# Side-chain changes in a minibinder against a Bradyrhizobium DUF6634 family protein

Target, a DUF6634 family protein from Bradyrhizobium: MLTRFFRFLDPTLISPDLAPRLRRLADDCEQLKAHGIVTPQMLRNAPLLEAWTPALTPEGLHLVGRAFGHPVHGDRTVMTSQLWWADPEGQWMRSLSRFYRLGSPINVDDLRGPGATVH

Starting binder: SLDELEIKLFKEFIKLAIENIEHLLLIIEIKYPDDDEVKEMVEDVKKVLKEMIKLKDKGKPEDNDKIIDLYIEIDKMLRKIYPKIGVPMD

In silico complex, binder last:
């Protein structure tokens, strides 16, 4: 029953890069516990995610947003891996793959405003 | 009972999922209004979403497995749309 509602629990869906991502997440967990906060060093290379919006999938909660300084994808809209941690003050979040610095959430009204270009 | 709580949590999750799918489709339609392939893919998602909403509104517990299957189908369809609009998965 568990995998019926929570498909992300299905071991046949484990990707080849899950184990190394989990190891990096565990390293960040140790650093966070040791310092009590997310340090500037932990965020030094984090891409900035702007105009973001939540996207719910069977794997959990993700963000879709415009990334800046993404080490793999550069400057473009990306969908993150599932969220693991988020700053209560909204300045960062940690997906399974990496930290992101957070800008503003998407404003759908701005997309439809006078003279706005869709992006 | 535990069964009643599980059913309530399922209903709330599906409600949230439907609202989020509708939100994502709206954003895609606003951003890509002139892309006929994306429009067709969005319409295909909407057809599946309509069936999902219909079963959710009927509220019959025997339909819950079908509702989950439709949600997974929508997820697969969205994962095909995202590369077409230049949105890689990280």
């Amino acid at each position: 029953m568990l995998t019926r509602f929570f498909r992300f629990l299905d071991p046949t869906l484990i990707s080849p890069d899950l184990a190394p991502r989990l190891r990096r997440l565990a390293d960040d967990c140790e650093q966070l516990k040791a310092h009590g906060i997310v340090t500037p060093q932990m965020l030094r290379n984090a891409p900035l995610l702007e105009a973001w919006t939540p996207a719910l999938t069977p794997e959990g909660l993700h963000l879709v947003g415009r990334a800046f300084g993404h080490p793999v994808h550069g400057d473009r809209t990306v969908m993150t891996s599932q969220l693991w941690w988020a700053d209560p003050e909204g300045q960062w979040m940690r997906s399974l793959s990496r930290f992101y610095r957070l800008g503003s959430p998407i404003n759908v009204d701005d997309l439809r405003g006078p003279g706005a270009t869709v992006h | 009972s535990l069964d009643e709580l599980e059913i309530k949590l399922f209903k709330e999750f599906i409600k949230l999922a439907i609202e989020n799918i509708e939100h994502l489709l709206l954003i895609i339609e606003i951003k890509y209004p002139d892309d006929d392939e994306v429009k067709e893919m969005v319409e295909d998602v909407k057809k599946v979403l309509k069936e999902m909403i219909k079963l959710k509104d009927k509220g019959k517990p025997e339909d819950n497995d079908k509702i989950i299957d439709l949600y997974i189908e929508i997820d697969k369809m969205l994962r095909k749309i995202y590369p077409k609009i230049g949105v890689p998965m990280d």

All structures here are computed, so read every effect on binding as a prediction, not a measurement.

## F13L+N20F

In the binder's first helix, F13 rests against the target's L56. Binder N20 hydrogen-bonds to the backbone of target P54 and L56. Given F13L+N20F, the binder is predicted to bind worse.

L13 shifts to target F6, while F20 lies against target P54, A55, L56 and L61. A phenyl ring cannot make hydrogen bonds as the amide does, which may explain the loss, though F13L could also contribute.

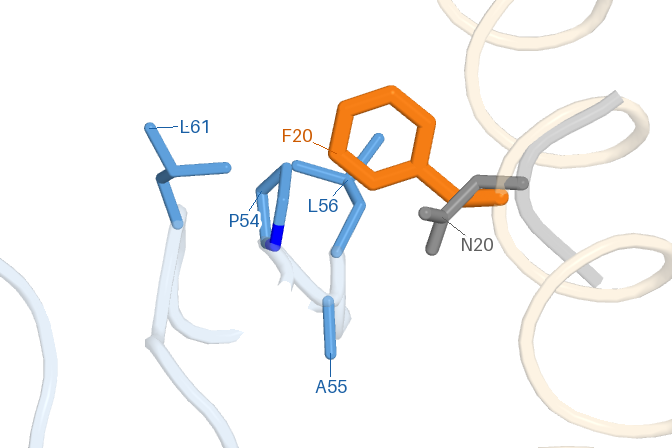
N20F beside target P54, A55, L56 and L61, with the old side chain gray, the new one orange and target residues blue. Throughout, dashed lines are the polar contacts of just the one model drawn; the text goes by what most predictions agree on, which may be fewer bonds.

## D90S

The binder's last residue, D90, forms a salt bridge with target R98 and hydrogen bonds with target H70 and Y100. For D90S, the predicted result is a loss relative to the parent, the best design so far.

S90 hydrogen-bonds to target H70, H73 and R98, but the salt bridge and the Y100 bond disappear. This site seems to prefer a negatively charged side chain.

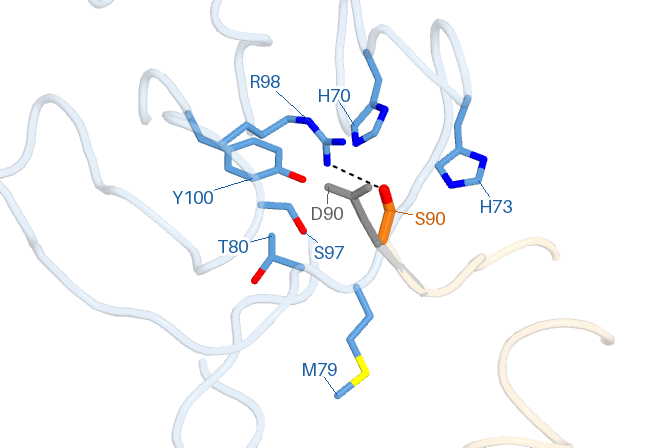
D90S with target H70, H73, M79, T80, S97, R98 and Y100.

## D65E+G86A

Binder D65, in the third helix, forms a salt bridge with target R4, and G86, in the tail, grazes target R76 and T77. Per the model, D65E+G86A probably impairs recognition severely.

No reliable bound arrangement emerges, so contacts offer no explanation. Alanine might restrict a bend that glycine allows, or glutamate might reach too far.

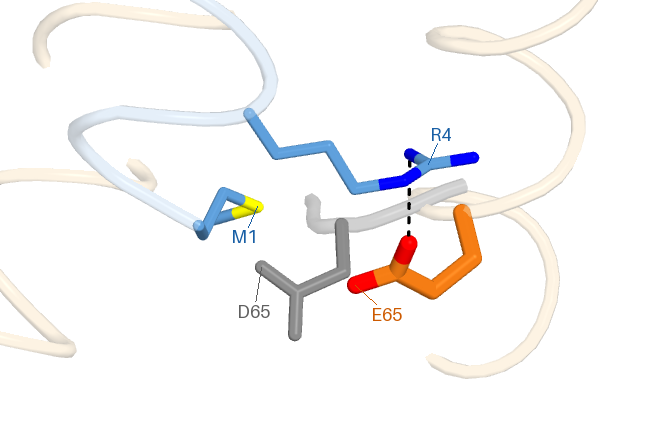
D65E with target M1 and R4.

## N20P+L24M

Binder N20 bonds to the backbone of a target strand, and L24, a helical turn away, touches target A55. With N20P+L24M in place, the binder is expected to underperform the parent.

M24 reaches target V64, but P20 only brushes target P54 and L56. Proline cannot donate hydrogen bonds and tends to distort helices, making it a plausible but unproven cause.

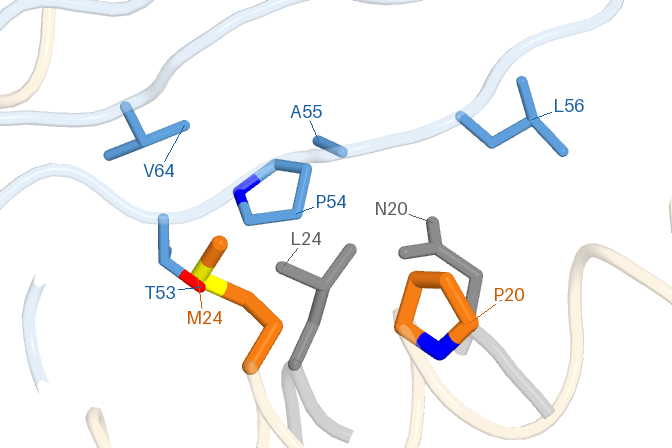
N20P+L24M with target T53, P54, A55, L56 and V64.

## Y32S

Y32, in the loop after the binder's first helix, makes marginal contact with target V118. The Y32S variant is predicted to bind more weakly than the parent.

S32 has no consistent partner, and distant contacts vanish, including binder D65's salt bridge to target R4. The ring may help support the binder's fold, but local contacts do not explain the result.

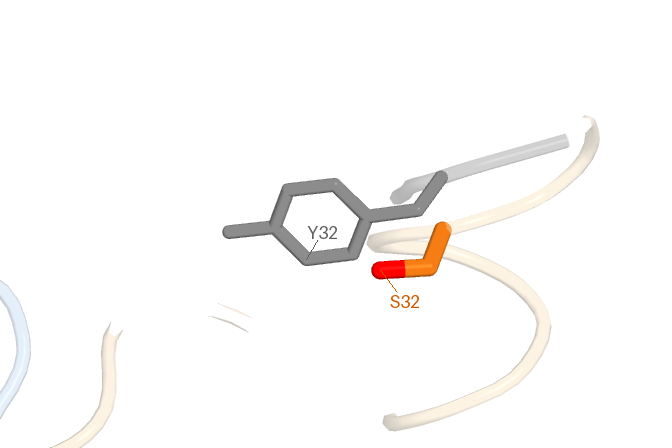
Y32S, with no target residue near enough to draw.

## Y71W+I72H

In the binder's third helix, Y71 hydrogen-bonds to the backbone of target L56 and leans on T57 and P58. Binder I72 touches target R7. Given Y71W+I72H, the binder is predicted to bind better.

W71 gives up the hydrogen bond but spans target F5, L56, T57 and P58. H72 bonds to the backbone of target R4 and F5. Broader nonpolar coverage and new polar bonds together appear to outweigh lost salt bridges to target R7 and E59. This variant becomes the parent.

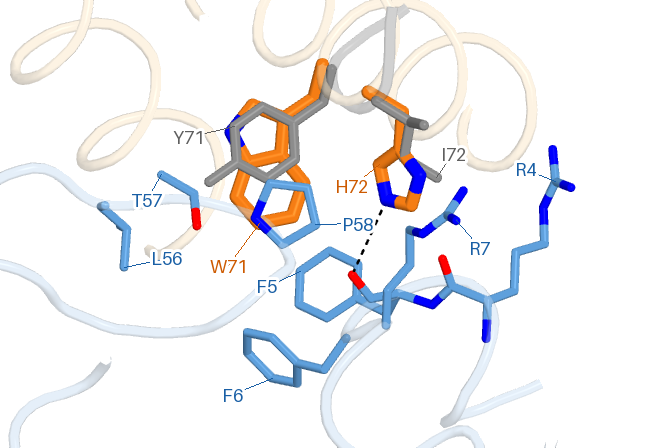
Y71W+I72H with target R4, F5, F6, R7, L56, T57 and P58.

## A17K+W71F

Binder A17, in the first helix, sits just within reach of target L56, which binder W71 also covers. The computed result for A17K+W71F is a large loss relative to the parent.

The model finds no dependable placement for the binder. Lysine may crowd a nonpolar spot, or phenylalanine may leave it underfilled; the two effects cannot be separated.

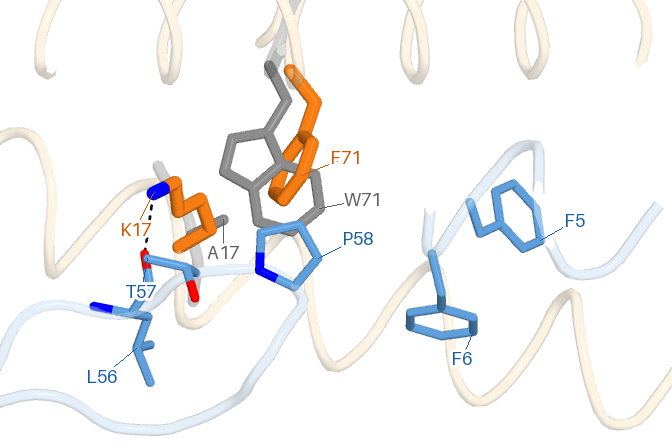
A17K+W71F with target F5, F6, L56, T57 and P58.

## Y82R

Y82, late in the binder's third helix, lies against target M79. In the model, Y82R probably enhances recognition.

R82 keeps that contact, plausibly through the hydrocarbon part of its side chain. No new salt bridge appears, so the contacts leave the gain unexplained. Y82R is carried forward.

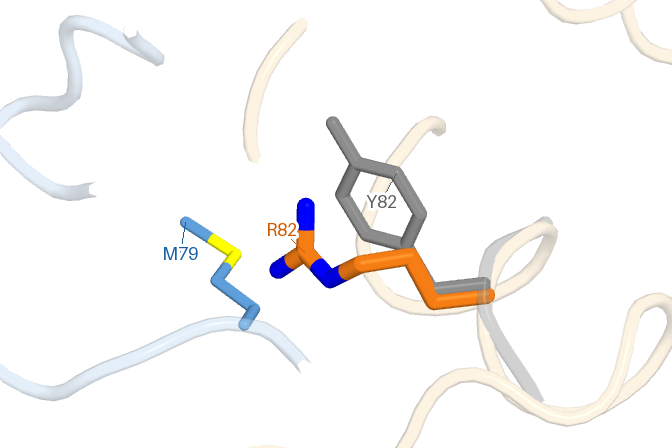
Y82R with target M79.

## I30M+M89L

Binder I30, in the first helix, meets target L111 and R112, while M89 in the tail meets target M79. Carrying I30M+M89L, the binder is predicted to underperform the parent.

M30 additionally reaches target V108, and L89 stays on target M79. Extra contact does not guarantee improvement: flexible methionine may cost more to hold in place than isoleucine, though neither change is isolated.

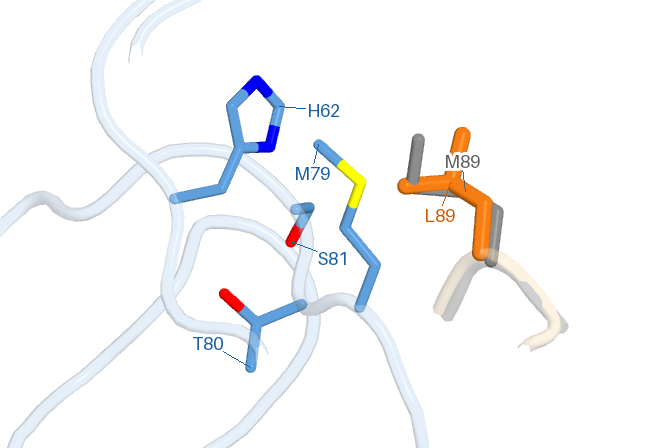
M89L with target H62, M79, T80 and S81.

## H23R+P88V

H23, in the binder's first helix, hydrogen-bonds to target T53. Binder P88 nestles against target H73, R76 and V78 and makes a backbone bond with M79. The H23R+P88V variant is expected to bind more strongly than the parent.

R23 retains the bond to target T53. V88 keeps proline's contacts and adds a backbone hydrogen bond with target T77. Valine has the backbone NH that proline lacks and suits extended chains, so better strand pairing is a reasonable inference, although R23 may contribute. Both changes enter the parent.

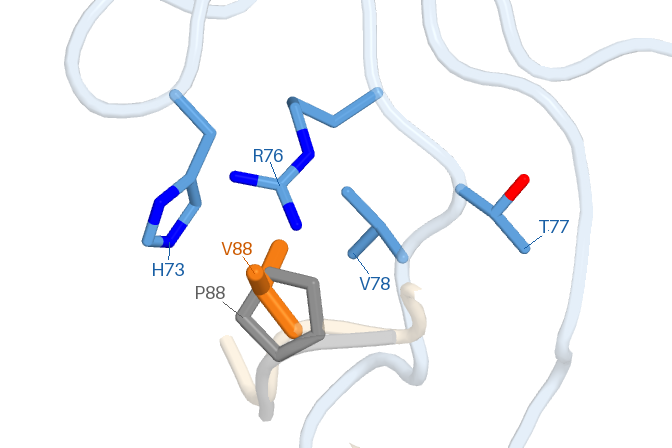
P88V with target H73, R76, T77 and V78.

## F13Y+L24N

Binder F13 now touches target F5, F6 and L56, and binder L24 touches target A55. Given F13Y+L24N, the binder is expected to bind worse.

Y13 loses target F5, and N24 trades the A55 contact for a hydrogen bond to the backbone of target P54. Both changes bring polar groups to nonpolar surfaces, where shedding water may cost more than the new bond returns.

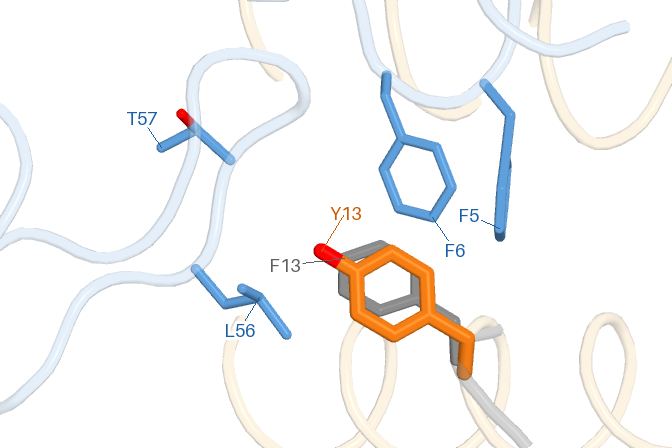
F13Y with target F5, F6, L56 and T57.

## V45A

V45, in the binder's second helix, has no lasting contact with the target. For V45A, the predicted result is parity with the parent.

A45 also stays clear of the target, which probably explains the tolerance. The parent keeps valine.

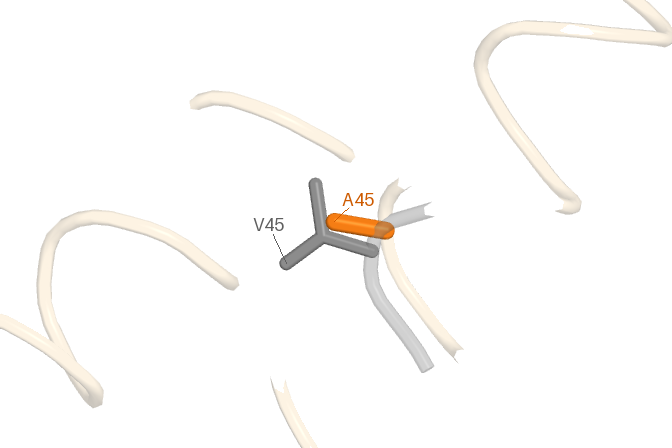
V45A, with no target residue within drawing range.

## R82K+D90P

Binder R82 touches target M79, while binder D90 ties the tail to target H70, M79, S97, R98 and Y100. Per the model, R82K+D90P probably impairs recognition greatly.

K82 still meets target M79, but P90 merely rests against target M79 and T80, without hydrogen bonds or a salt bridge. Together with D90S, this points toward position 90, although R82K is not tested alone.

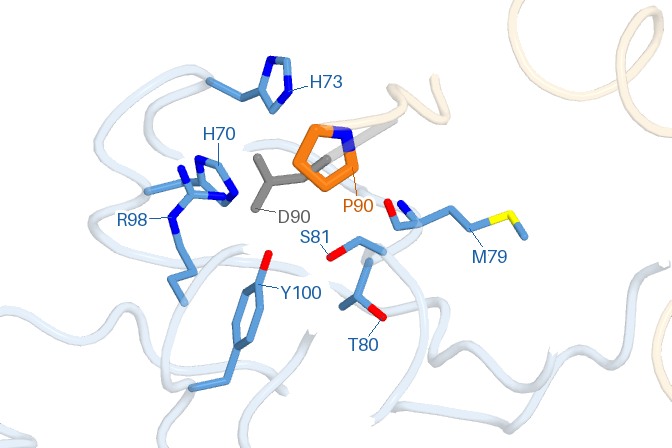
D90P with target H70, H73, M79, T80, S81, R98 and Y100.

## K31Q

K31, at the end of the binder's first helix, leans on target L111. With K31Q in place, the binder is expected to match the parent.

Q31 only skims target I106, suggesting that neither the charge nor the former contact matters much. Lysine stays.

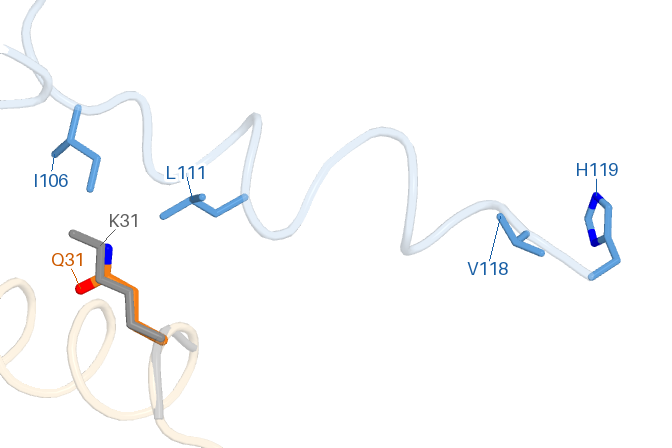
K31Q with target I106, L111, V118 and H119.

## N20S

Binder N20 still hydrogen-bonds to the backbone of target P54 and L56. The N20S variant is predicted to bind about as strongly as the parent.

S20 preserves only the bond to target L56. Phenylalanine and proline make neither bond, so a small donor may be what this position needs. The parent retains asparagine.

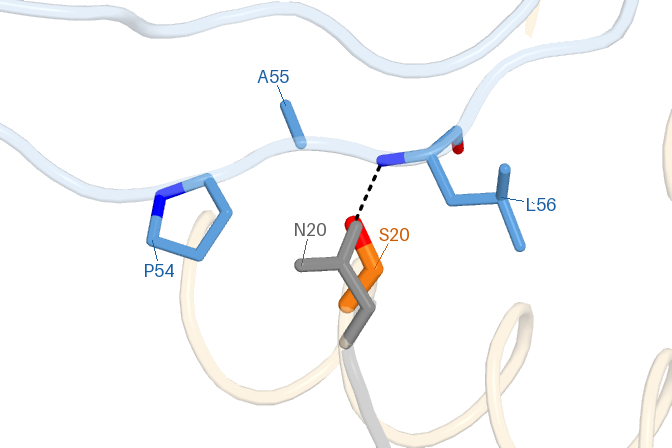
N20S with target P54, A55 and L56.

## R23W+M89L

Binder R23 hydrogen-bonds to target T53, and binder M89 lies against target M79. With R23W+M89L, the binder is predicted to bind about as well as the parent.

W23 maintains the bond and adds contact with target I106 and V108. L89 keeps target M79 and gains a backbone bond to target H73. Neither change is adopted. The tolerance of M89L here hints that I30M drives the earlier loss, though R23W could be compensating.

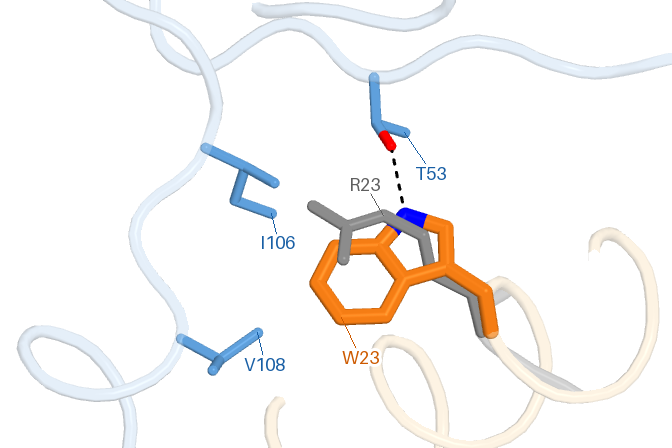
R23W with target T53, I106 and V108.

## The resulting design

The best design carries H23R+Y71W+I72H+Y82R+P88V. It is predicted to bind far better than the starting binder, with a confidently modeled interface.

Final binder: SLDELEIKLFKEFIKLAIENIERLLLIIEIKYPDDDEVKEMVEDVKKVLKEMIKLKDKGKPEDNDKIIDLWHEIDKMLRKIRPKIGVVMD

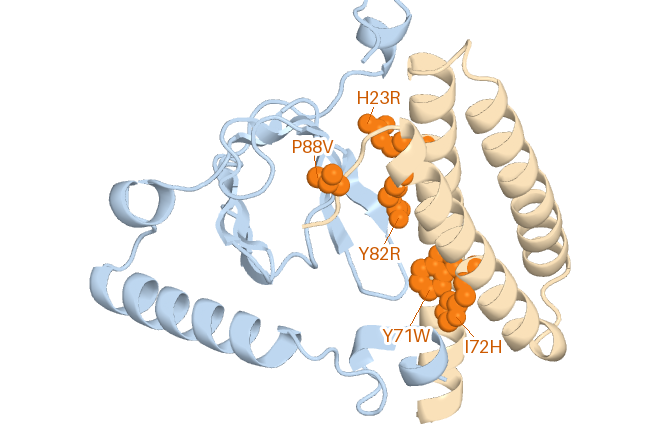
The final complex, with the target pale blue, the binder pale orange and the changed side chains as orange spheres.

## What this target wants from a binder

The predictions favor large nonpolar groups, binder F13 and W71, over the target's F5, F6 and L56, with binder H72 bonding to nearby backbone. Along the first helix, they favor a small hydrogen-bond donor at 20, a partner for target T53 at 23, and nonpolar L24 and I30. Arginine is preferred to tyrosine at 82, for unclear reasons.

In the binder's tail, the models favor V88 pairing with the target's T77–M79 strand and acidic D90 facing target R98. Binder positions 31 and 45 tolerate the changes tried.

The predictions argue against replacing binder D90 with a neutral residue or Y32 with serine. Evidence from paired changes also discourages proline or phenylalanine at 20, added polarity at 13 and 24, and especially D65E+G86A and A17K+W71F.